# Minibinder design against a Drosophila melanogaster protein

Target sequence: MNVEKLLNLVDLFLGAVILGSVRAEKDVFLTKMECRNYMPELVRNVSCNLNQTSHRTGSIDAEFILTQDVENLKGIFILTLKRGSHGTNFTTLNIDYCQILSSVEKHFIPKMVTTQLRQISNFPLQCPLKMNTRYYVKEFTINSKFIPSYMPETNFISDAHLNIKNRKAFRFLIEGRFSTRLQQKYNKS

Starting binder sequence: MKKREVEIIKVDKEGFATVKLYVDGKLINEVNVLLPNLDMTDEQIRELVIEGGIFDFIMIFVQ

In silico complex, binder last:
């Protein structure tokens, strides 16, 4: 290997390190999770668990069974950021959850999310969700690559409300913390 | 081609800036951005929002 080839490899490596350092990724640590079922006649055998022993950042297990087909699943998603005791709504989004499931091939970031989801769950790629089917997700973690690089190191409350036929059906609350990732690169010692 | 614009509505004493996000003149959402310091100019706030990945994050859900 001549010196010119070695210098090119070093330049490529340095470029990757610099880009990685500038785009510090955020770890998402999960500290609390709550599920609330408002339609027990439709959504049964609900289980929601936060597991903090198998994953450093925490992971989510959830399952349920539907007594009817669900063709429409809409709602709102509320993200609150907390500085000390003061919390402010970061945003409130109107969500079509069925559209997110079916958007696998349209957008790069949703494709990454739905690819992970297929590996750890039996959720379909589109609605409807079928009656008498046990739907589950196991060891779901929030990927740091989906967090805006802006996001400050704060505690957060993630509050998802799901409606079926415009009626309140389910609420999924997650509390956690954003923390800048310090990888096994150069750490101050 | 797609023009991203940020309208600053207010900045509170706690360091939150309320901003509206536009793409090609269409309002897509409103967010409350926690500022890293309280002395930021309007131009610095707009740059934080545009370069900080907030548009890309919101656009996942509104498309």
């Amino acid at each position: 290997m001549n010196v010119e080839k070695l210098l090119n490899l070093v330049d490529l490596f340095l470029g990757a390190v610099i880009l990685g350092s500038v785009r510090a990724e955020k770890d998402v640590f999960l500290t609390k999770m709550e599920c609330r079922n408002y339609m027990p006649e439709l959504v049964r055998n609900v289980s929601c668990n936060l597991n903090q022993t198998s994953h450093r950042t925490g992971s989510i297990d959830a399952e349920f069974i539907l007594t009817q087909d669900v063709e429409n699943l809409k709602g709102i998603f509320i993200l609150t950021l907390k500085r000390g005791s003061h919390g402010t709504n970061f945003t409130t989004l109107n969500i079509d959850y069925c559209q997110i499931l079916s958007s696998v091939e349209k957008h790069f970031i949703p494709k990454m999310v739905t690819t992970q989801l297929r590996q750890i769950s039996n959720f379909p790629l589109q609605c409807p969700l079928k009656m008498n089917t046990r739907y589950y997700v196991k060891e779901f973690t929030i990927n740091s690559k989906f967090i805006p690089s802006y996001m400050p190191e704060t505690n957060f409350i993630s509050d998802a409300h799901l409606n079926i036929k415009n009626r309140k059906a389910f609420r999924f609350l997650i509390e956690g913390r954003f923390s800048t990732r310090l990888q096994q690169k150069y750490n101050k010692s | 081609m797609k023009k991203r614009e940020v309208e600053i509505i207010k900045v509170d004493k706690e360091g939150f800036a309320t901003v509206k996000l536009y793409v090609d003149g269409k309002l897509i959402n409103e967010v409350n951005v926690l500022l890293p310091n309280l002395d930021m100019t309007d131009e610095q706030i707009r740059e934080l929002v545009i370069e900080g990945g907030i548009f890309d994050f919101i656009m996942i859900f509104v498309q």

All structures and binding changes described here are computational predictions, not experimental observations.

## Round 1: N32E and Q63E

Binder Asn32, on strand 3, rests against target Thr88 and hydrogen-bonds to the backbone of Asn89 and Phe90. The binder's terminal Gln63 bonds through its backbone to target Gln99. Carrying N32E and Q63E, the binder is predicted to attach far less firmly.

No reliable bound structure emerges. Glutamate is longer than asparagine and cannot donate a side-chain hydrogen bond, which may disrupt the strand pairing, but either substitution could be responsible.

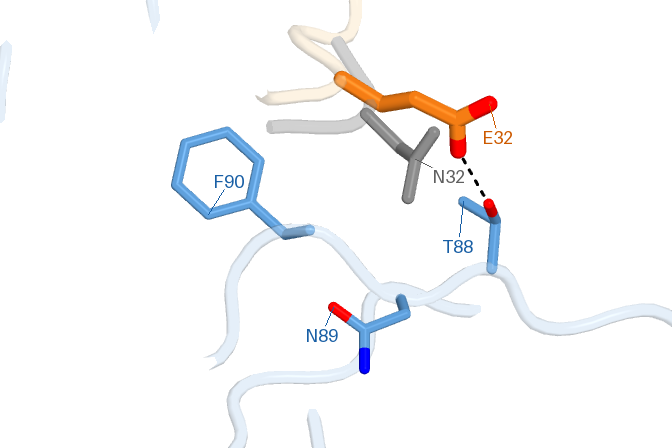
N32E beside target Thr88, Asn89 and Phe90, with the old side chain in gray, the new one in orange and target residues in blue. Dashes in these pictures mark polar contacts in a single prediction; a bond that most other predictions lack is treated as absent in the text.

## Round 2: G52A and F57W

Binder Gly52, in helix 1, forms backbone hydrogen bonds with target Ser149 and Tyr150. Phe57, in helix 2, lies against target Phe90 and Pro148. Compared with the template, the best design so far, the binder carrying G52A and F57W shows a predicted loss of affinity.

Ala52 touches Tyr150 but loses the hydrogen bonds, and Trp57 only grazes target Phe146. Both sites may lack room for a larger residue, though their effects cannot be separated.

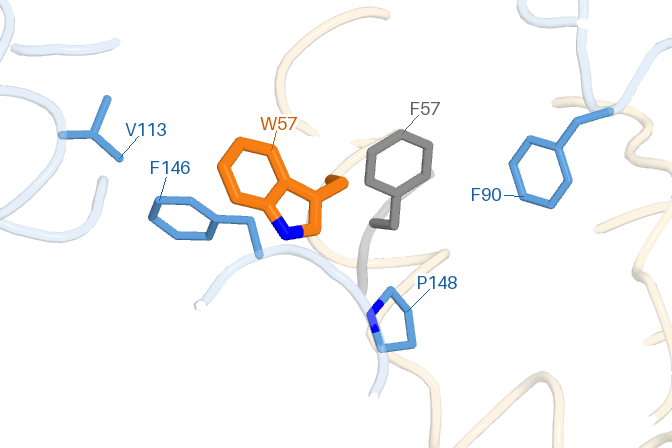
F57W with target Phe90, Val113, Phe146 and Pro148.

## Round 3: I60V

Binder Ile60, in helix 2, contacts Ile109 on a target helix. Given I60V, the binder is expected to bind about as well as before.

Val60 keeps Ile109 and adds target Pro110, while binder Phe57 picks up Phe146. A smaller branched hydrophobe seems sufficient, but offers no advantage, and the template stays.

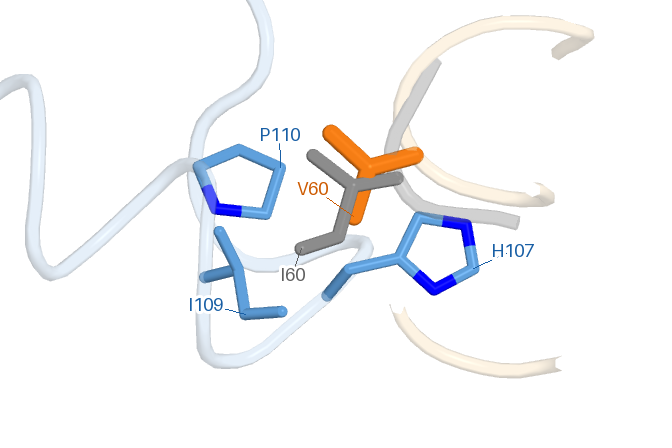
I60V with target His107, Ile109 and Pro110.

## Round 4: F16W

Binder Phe16, on strand 2, sits against target Thr88. In the prediction, F16W renders the binder more potent at binding the target.

Trp16 keeps Thr88 and also reaches target Leu81. The broader ring probably buries more nonpolar surface, outweighing the loss of binder Glu14's backbone bond to Arg83 and of Phe61's contact with Ile100. This design becomes the template.

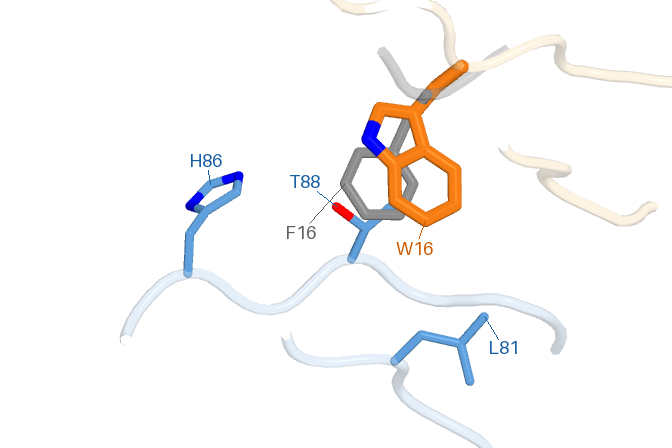
F16W with target Leu81, His86 and Thr88.

## Round 5: I60V and V62I

In the new template, binder Ile60 only brushes target Phe146, and Val62, in the tail, brushes Leu93. Together, I60V and V62I are roughly neutral with respect to predicted affinity.

Val60 settles against Phe146, while Ile62 stays at the fringe of Leu93. These conservative changes probably bury little extra surface, and neither is kept.

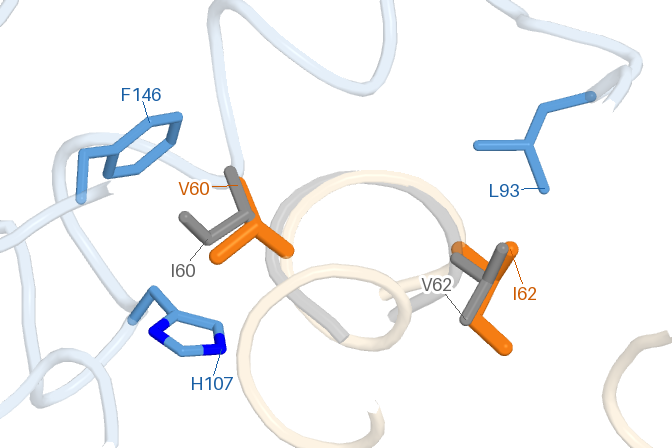
I60V and V62I with target Leu93, His107 and Phe146.

## Round 6: F61L

Binder Phe61, in helix 2, covers Leu93 and Ile95 on the target's sheet. Carrying F61L, the design is predicted to be a weaker binder than the template.

Leu61 retains Leu93 and meets target Phe77 but loses Ile95, while binder Val62 closes in on Leu93. Leucine probably fills this hydrophobic patch less completely than a flat ring. Phe61 stays.

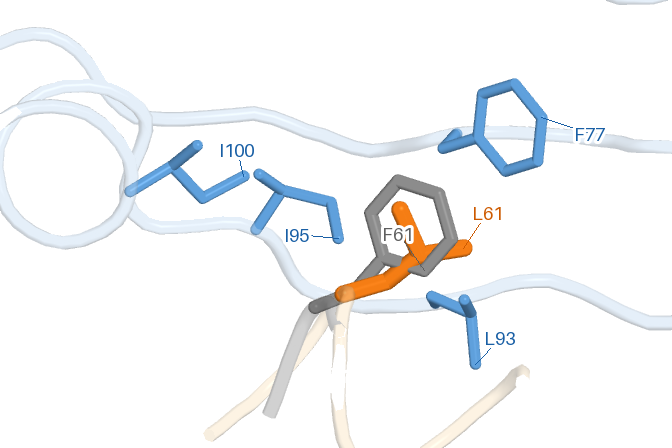
F61L with target Phe77, Leu93, Ile95 and Ile100.

## Round 7: K13P and V62I

Binder Lys13 lies in a loop with no lasting target contact, and Val62 skims target Leu93. With K13P and V62I, the binder is expected to attach about as firmly as the template.

Pro13 also stays clear of the target, and Ile62 gets no better hold on Leu93. Both positions seem too peripheral for these substitutions to matter, and the template is unchanged.

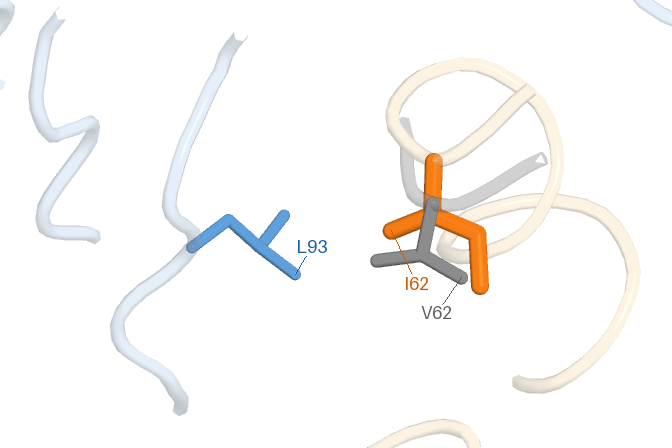
V62I beside target Leu93.

## Round 8: I60V

This round tests I60V alone on the Trp16 template, where binder Ile60 lightly touches target Phe146. Relative to that template, the variant shows essentially no change in computed affinity.

Val60 again rests on Phe146. As in rounds 3 and 5, the site appears to accept either branched side chain, and Ile60 is retained.

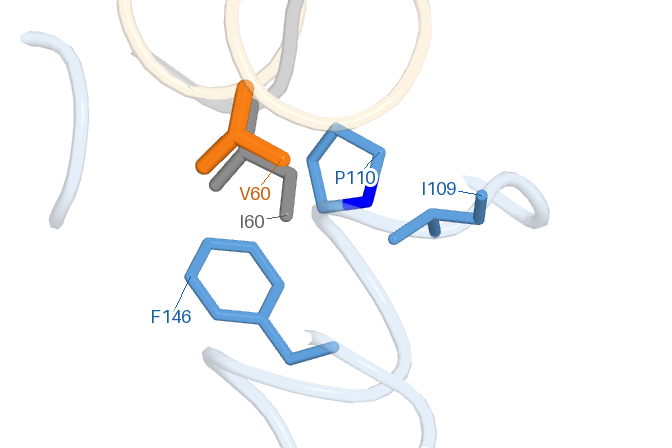
I60V with target Ile109, Pro110 and Phe146.

## Round 9: L27E and I54F

Binder Leu27, on strand 3, has no persistent target contact. Ile54, in helix 2, contacts target Phe90 and Tyr150. If given L27E and I54F, the binder is predicted to bind better.

Glu27 remains off the interface, while Phe54 keeps both aromatic partners and adds target Pro148. Elsewhere, binder Val31 gains Phe90, Ile60 gains Val113 and Phe61 gains Phe77. Target Tyr150 loses its contact with binder Val33 and its hydrogen bonds with Leu34 and Gly52.

A ring plausibly fills the space between the target's strand and loop better, though a contribution from Glu27 cannot be excluded. Both substitutions enter the template.

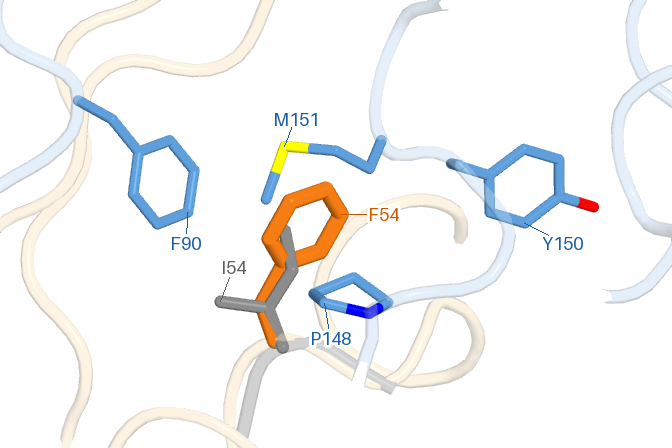
I54F with target Phe90, Pro148, Tyr150 and Met151, the old binder laid onto the new pose.

## Round 10: L48F

Binder Leu48, in helix 1, leans on target Tyr150. L48F makes the binder more potent at binding the target, according to the prediction.

Phe48 has the same partner, and its ring may offer the tyrosine a broader surface. Binder Gly52 regains its backbone bond with Tyr150 while giving up one of its bonds to Ser149. Phe48 is carried forward.

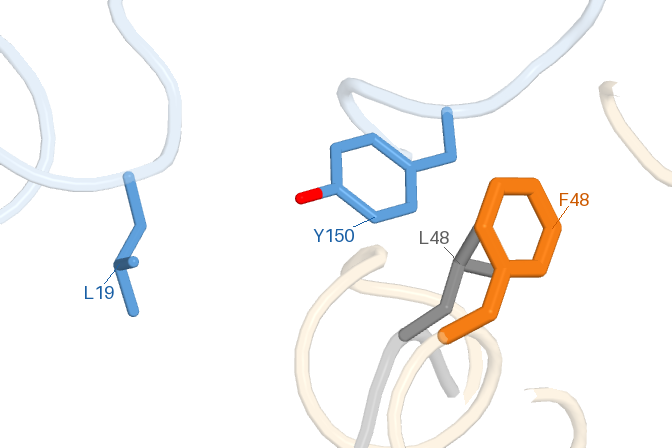
L48F with target Leu19 and Tyr150.

## Round 11: N32D and D56L

Binder Asn32 hydrogen-bonds to the backbone of target Asn89 and Phe90, while Asp56, in helix 2, just reaches Ile109. The combination of N32D and D56L sharply reduces predicted affinity.

The complex cannot be modelled with confidence, and the template stands. Aspartate matches asparagine in size but, like glutamate in round 1, replaces a hydrogen-bond donor with a negative charge. That suggests the amide matters, although losing Asp56 could also explain the result.

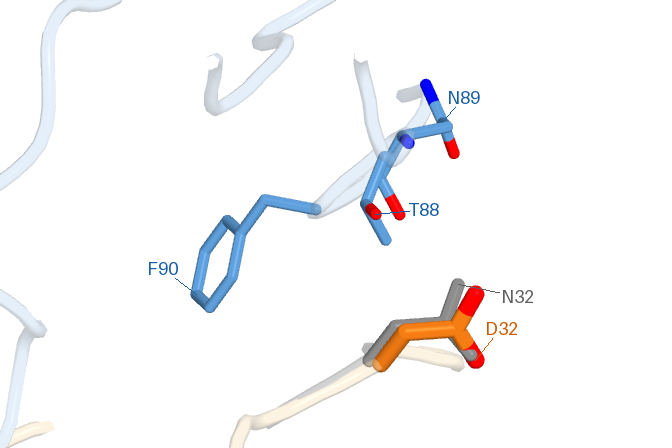
N32D with target Thr88, Asn89 and Phe90, the variant laid onto the earlier design's pose.

## Round 12: F57Y

Binder Phe57 nestles among target Leu79, Phe90 and Pro148. Carrying F57Y, the design is expected to be a much weaker binder than the template.

No dependable binding pose is found. The only addition is a hydroxyl, which probably crowds this nonpolar pocket or is buried without a partner. A tight fit would also agree with the tryptophan result in round 2. Phe57 stays.

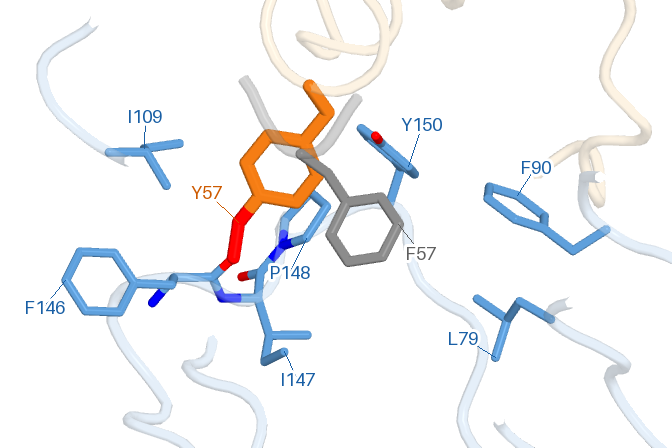
F57Y among target Leu79, Phe90, Phe146, Pro148 and neighboring residues.

## Round 13: E51M and F54I

Binder Glu51, in helix 1, grazes target Ser149 and Tyr150, while Phe54 contacts Phe90, Pro148 and Tyr150. With E51M and F54I, the binder is predicted to attach much less firmly.

Met51 only skims Ser149, and Ile54 loses Pro148. Binder Val33 and Leu34 regain Tyr150 and Gln63 bonds to Gln99, but Leu34 leaves Pro152. This partly reverses round 9 and supports a ring at position 54, although Met51 may share in the loss. Neither substitution is kept.

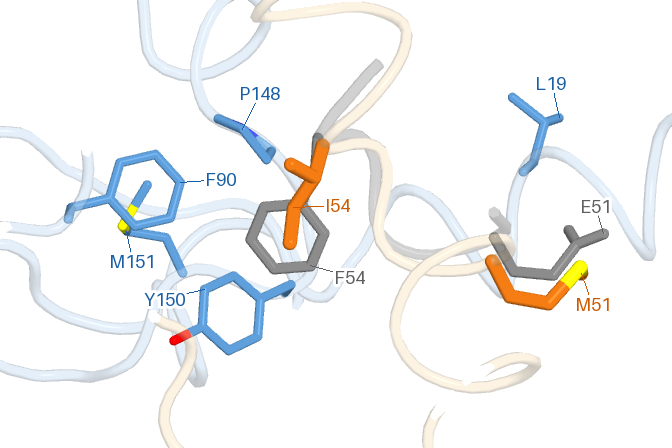
F54I and E51M with target Leu19, Phe90, Pro148, Tyr150 and Met151.

## Round 14: M59Q

Binder Met59, in helix 2, lies against target His107. Compared with the template, the binder carrying M59Q shows little change in predicted affinity.

Gln59 merely brushes target Pro110, and binder Lys2 forms a hydrogen bond to His107. The new bond may offset the lost packing, or this edge may simply contribute little. Met59 is retained.

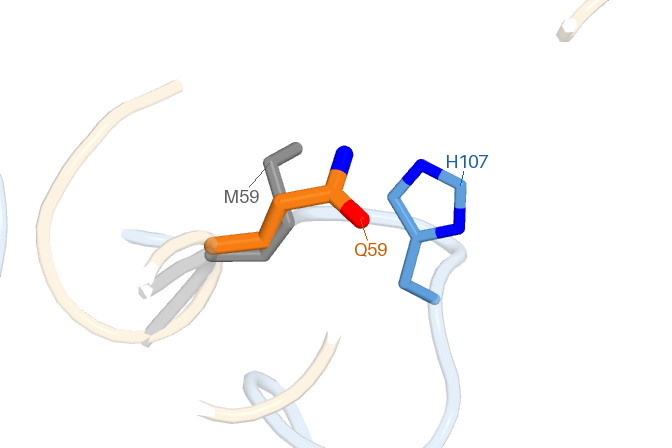
M59Q beside target His107.

## Round 15: D56W and M59H

Binder Asp56 sits at the margin of target Ile109, and Met59 contacts His107. Given D56W and M59H, the binder is expected to bind far worse.

The prediction yields no trustworthy complex, and both substitutions are dropped. Position 59 tolerates glutamine, and round 11 also replaces Asp56 with a hydrophobe, so suspicion falls on position 56. Its slight contact does not explain such a loss, and His59 is not ruled out.

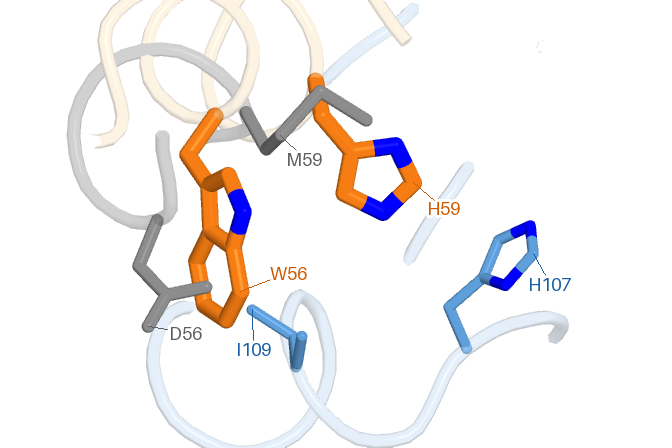
D56W and M59H with target His107 and Ile109.

## Final design

The best design is the round 10 template, carrying F16W, L27E, L48F and I54F. It is predicted to bind far better than the starting binder, with a confidently modelled interface.

Final sequence: MKKREVEIIKVDKEGWATVKLYVDGKEINEVNVLLPNLDMTDEQIREFVIEGGFFDFIMIFVQ

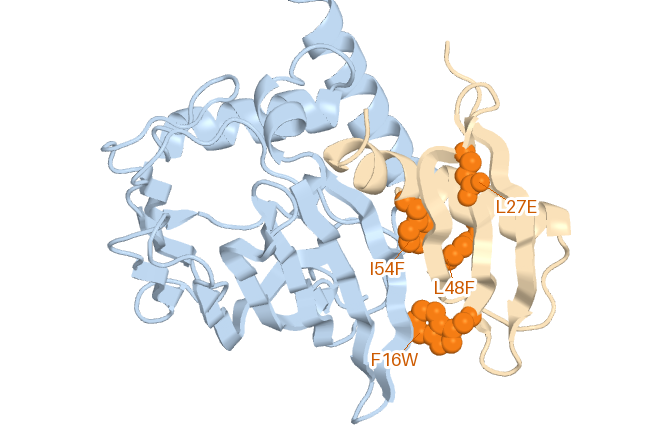
The final complex, with the target in pale blue, the binder in pale orange and side chains that differ from the start as orange spheres.

## What the target wants from a binder

The predictions favor a binder that pairs a strand with the target's sheet and covers the adjoining hydrophobic surface with aromatic rings. On binder strand 3, Asn29 and Glu30 hydrogen-bond to target Thr91, and Asn32 to the backbone of Asn89 and Phe90. Binder Gly52 holds the target loop at Ser149 and Tyr150 through its backbone.

The favored rings are binder Trp16 against target Leu81 and Thr88, Phe48 against Tyr150, Phe57 among Leu79, Phe90 and Pro148, and Phe61 over Phe77, Leu93 and Ile95. Phe54, bridging Phe90, Pro148 and Tyr150, is also favored, though it is never tested alone. The binder's edges are more forgiving, accepting Pro13, Gln59, Val60 and Ile62 with little predicted effect.

The clearest substitutions to avoid are tyrosine at binder position 57 and leucine at 61. Paired substitutions also caution, less conclusively, against an acid at 32, alanine at 52, a large hydrophobe at 56 and tryptophan at 57.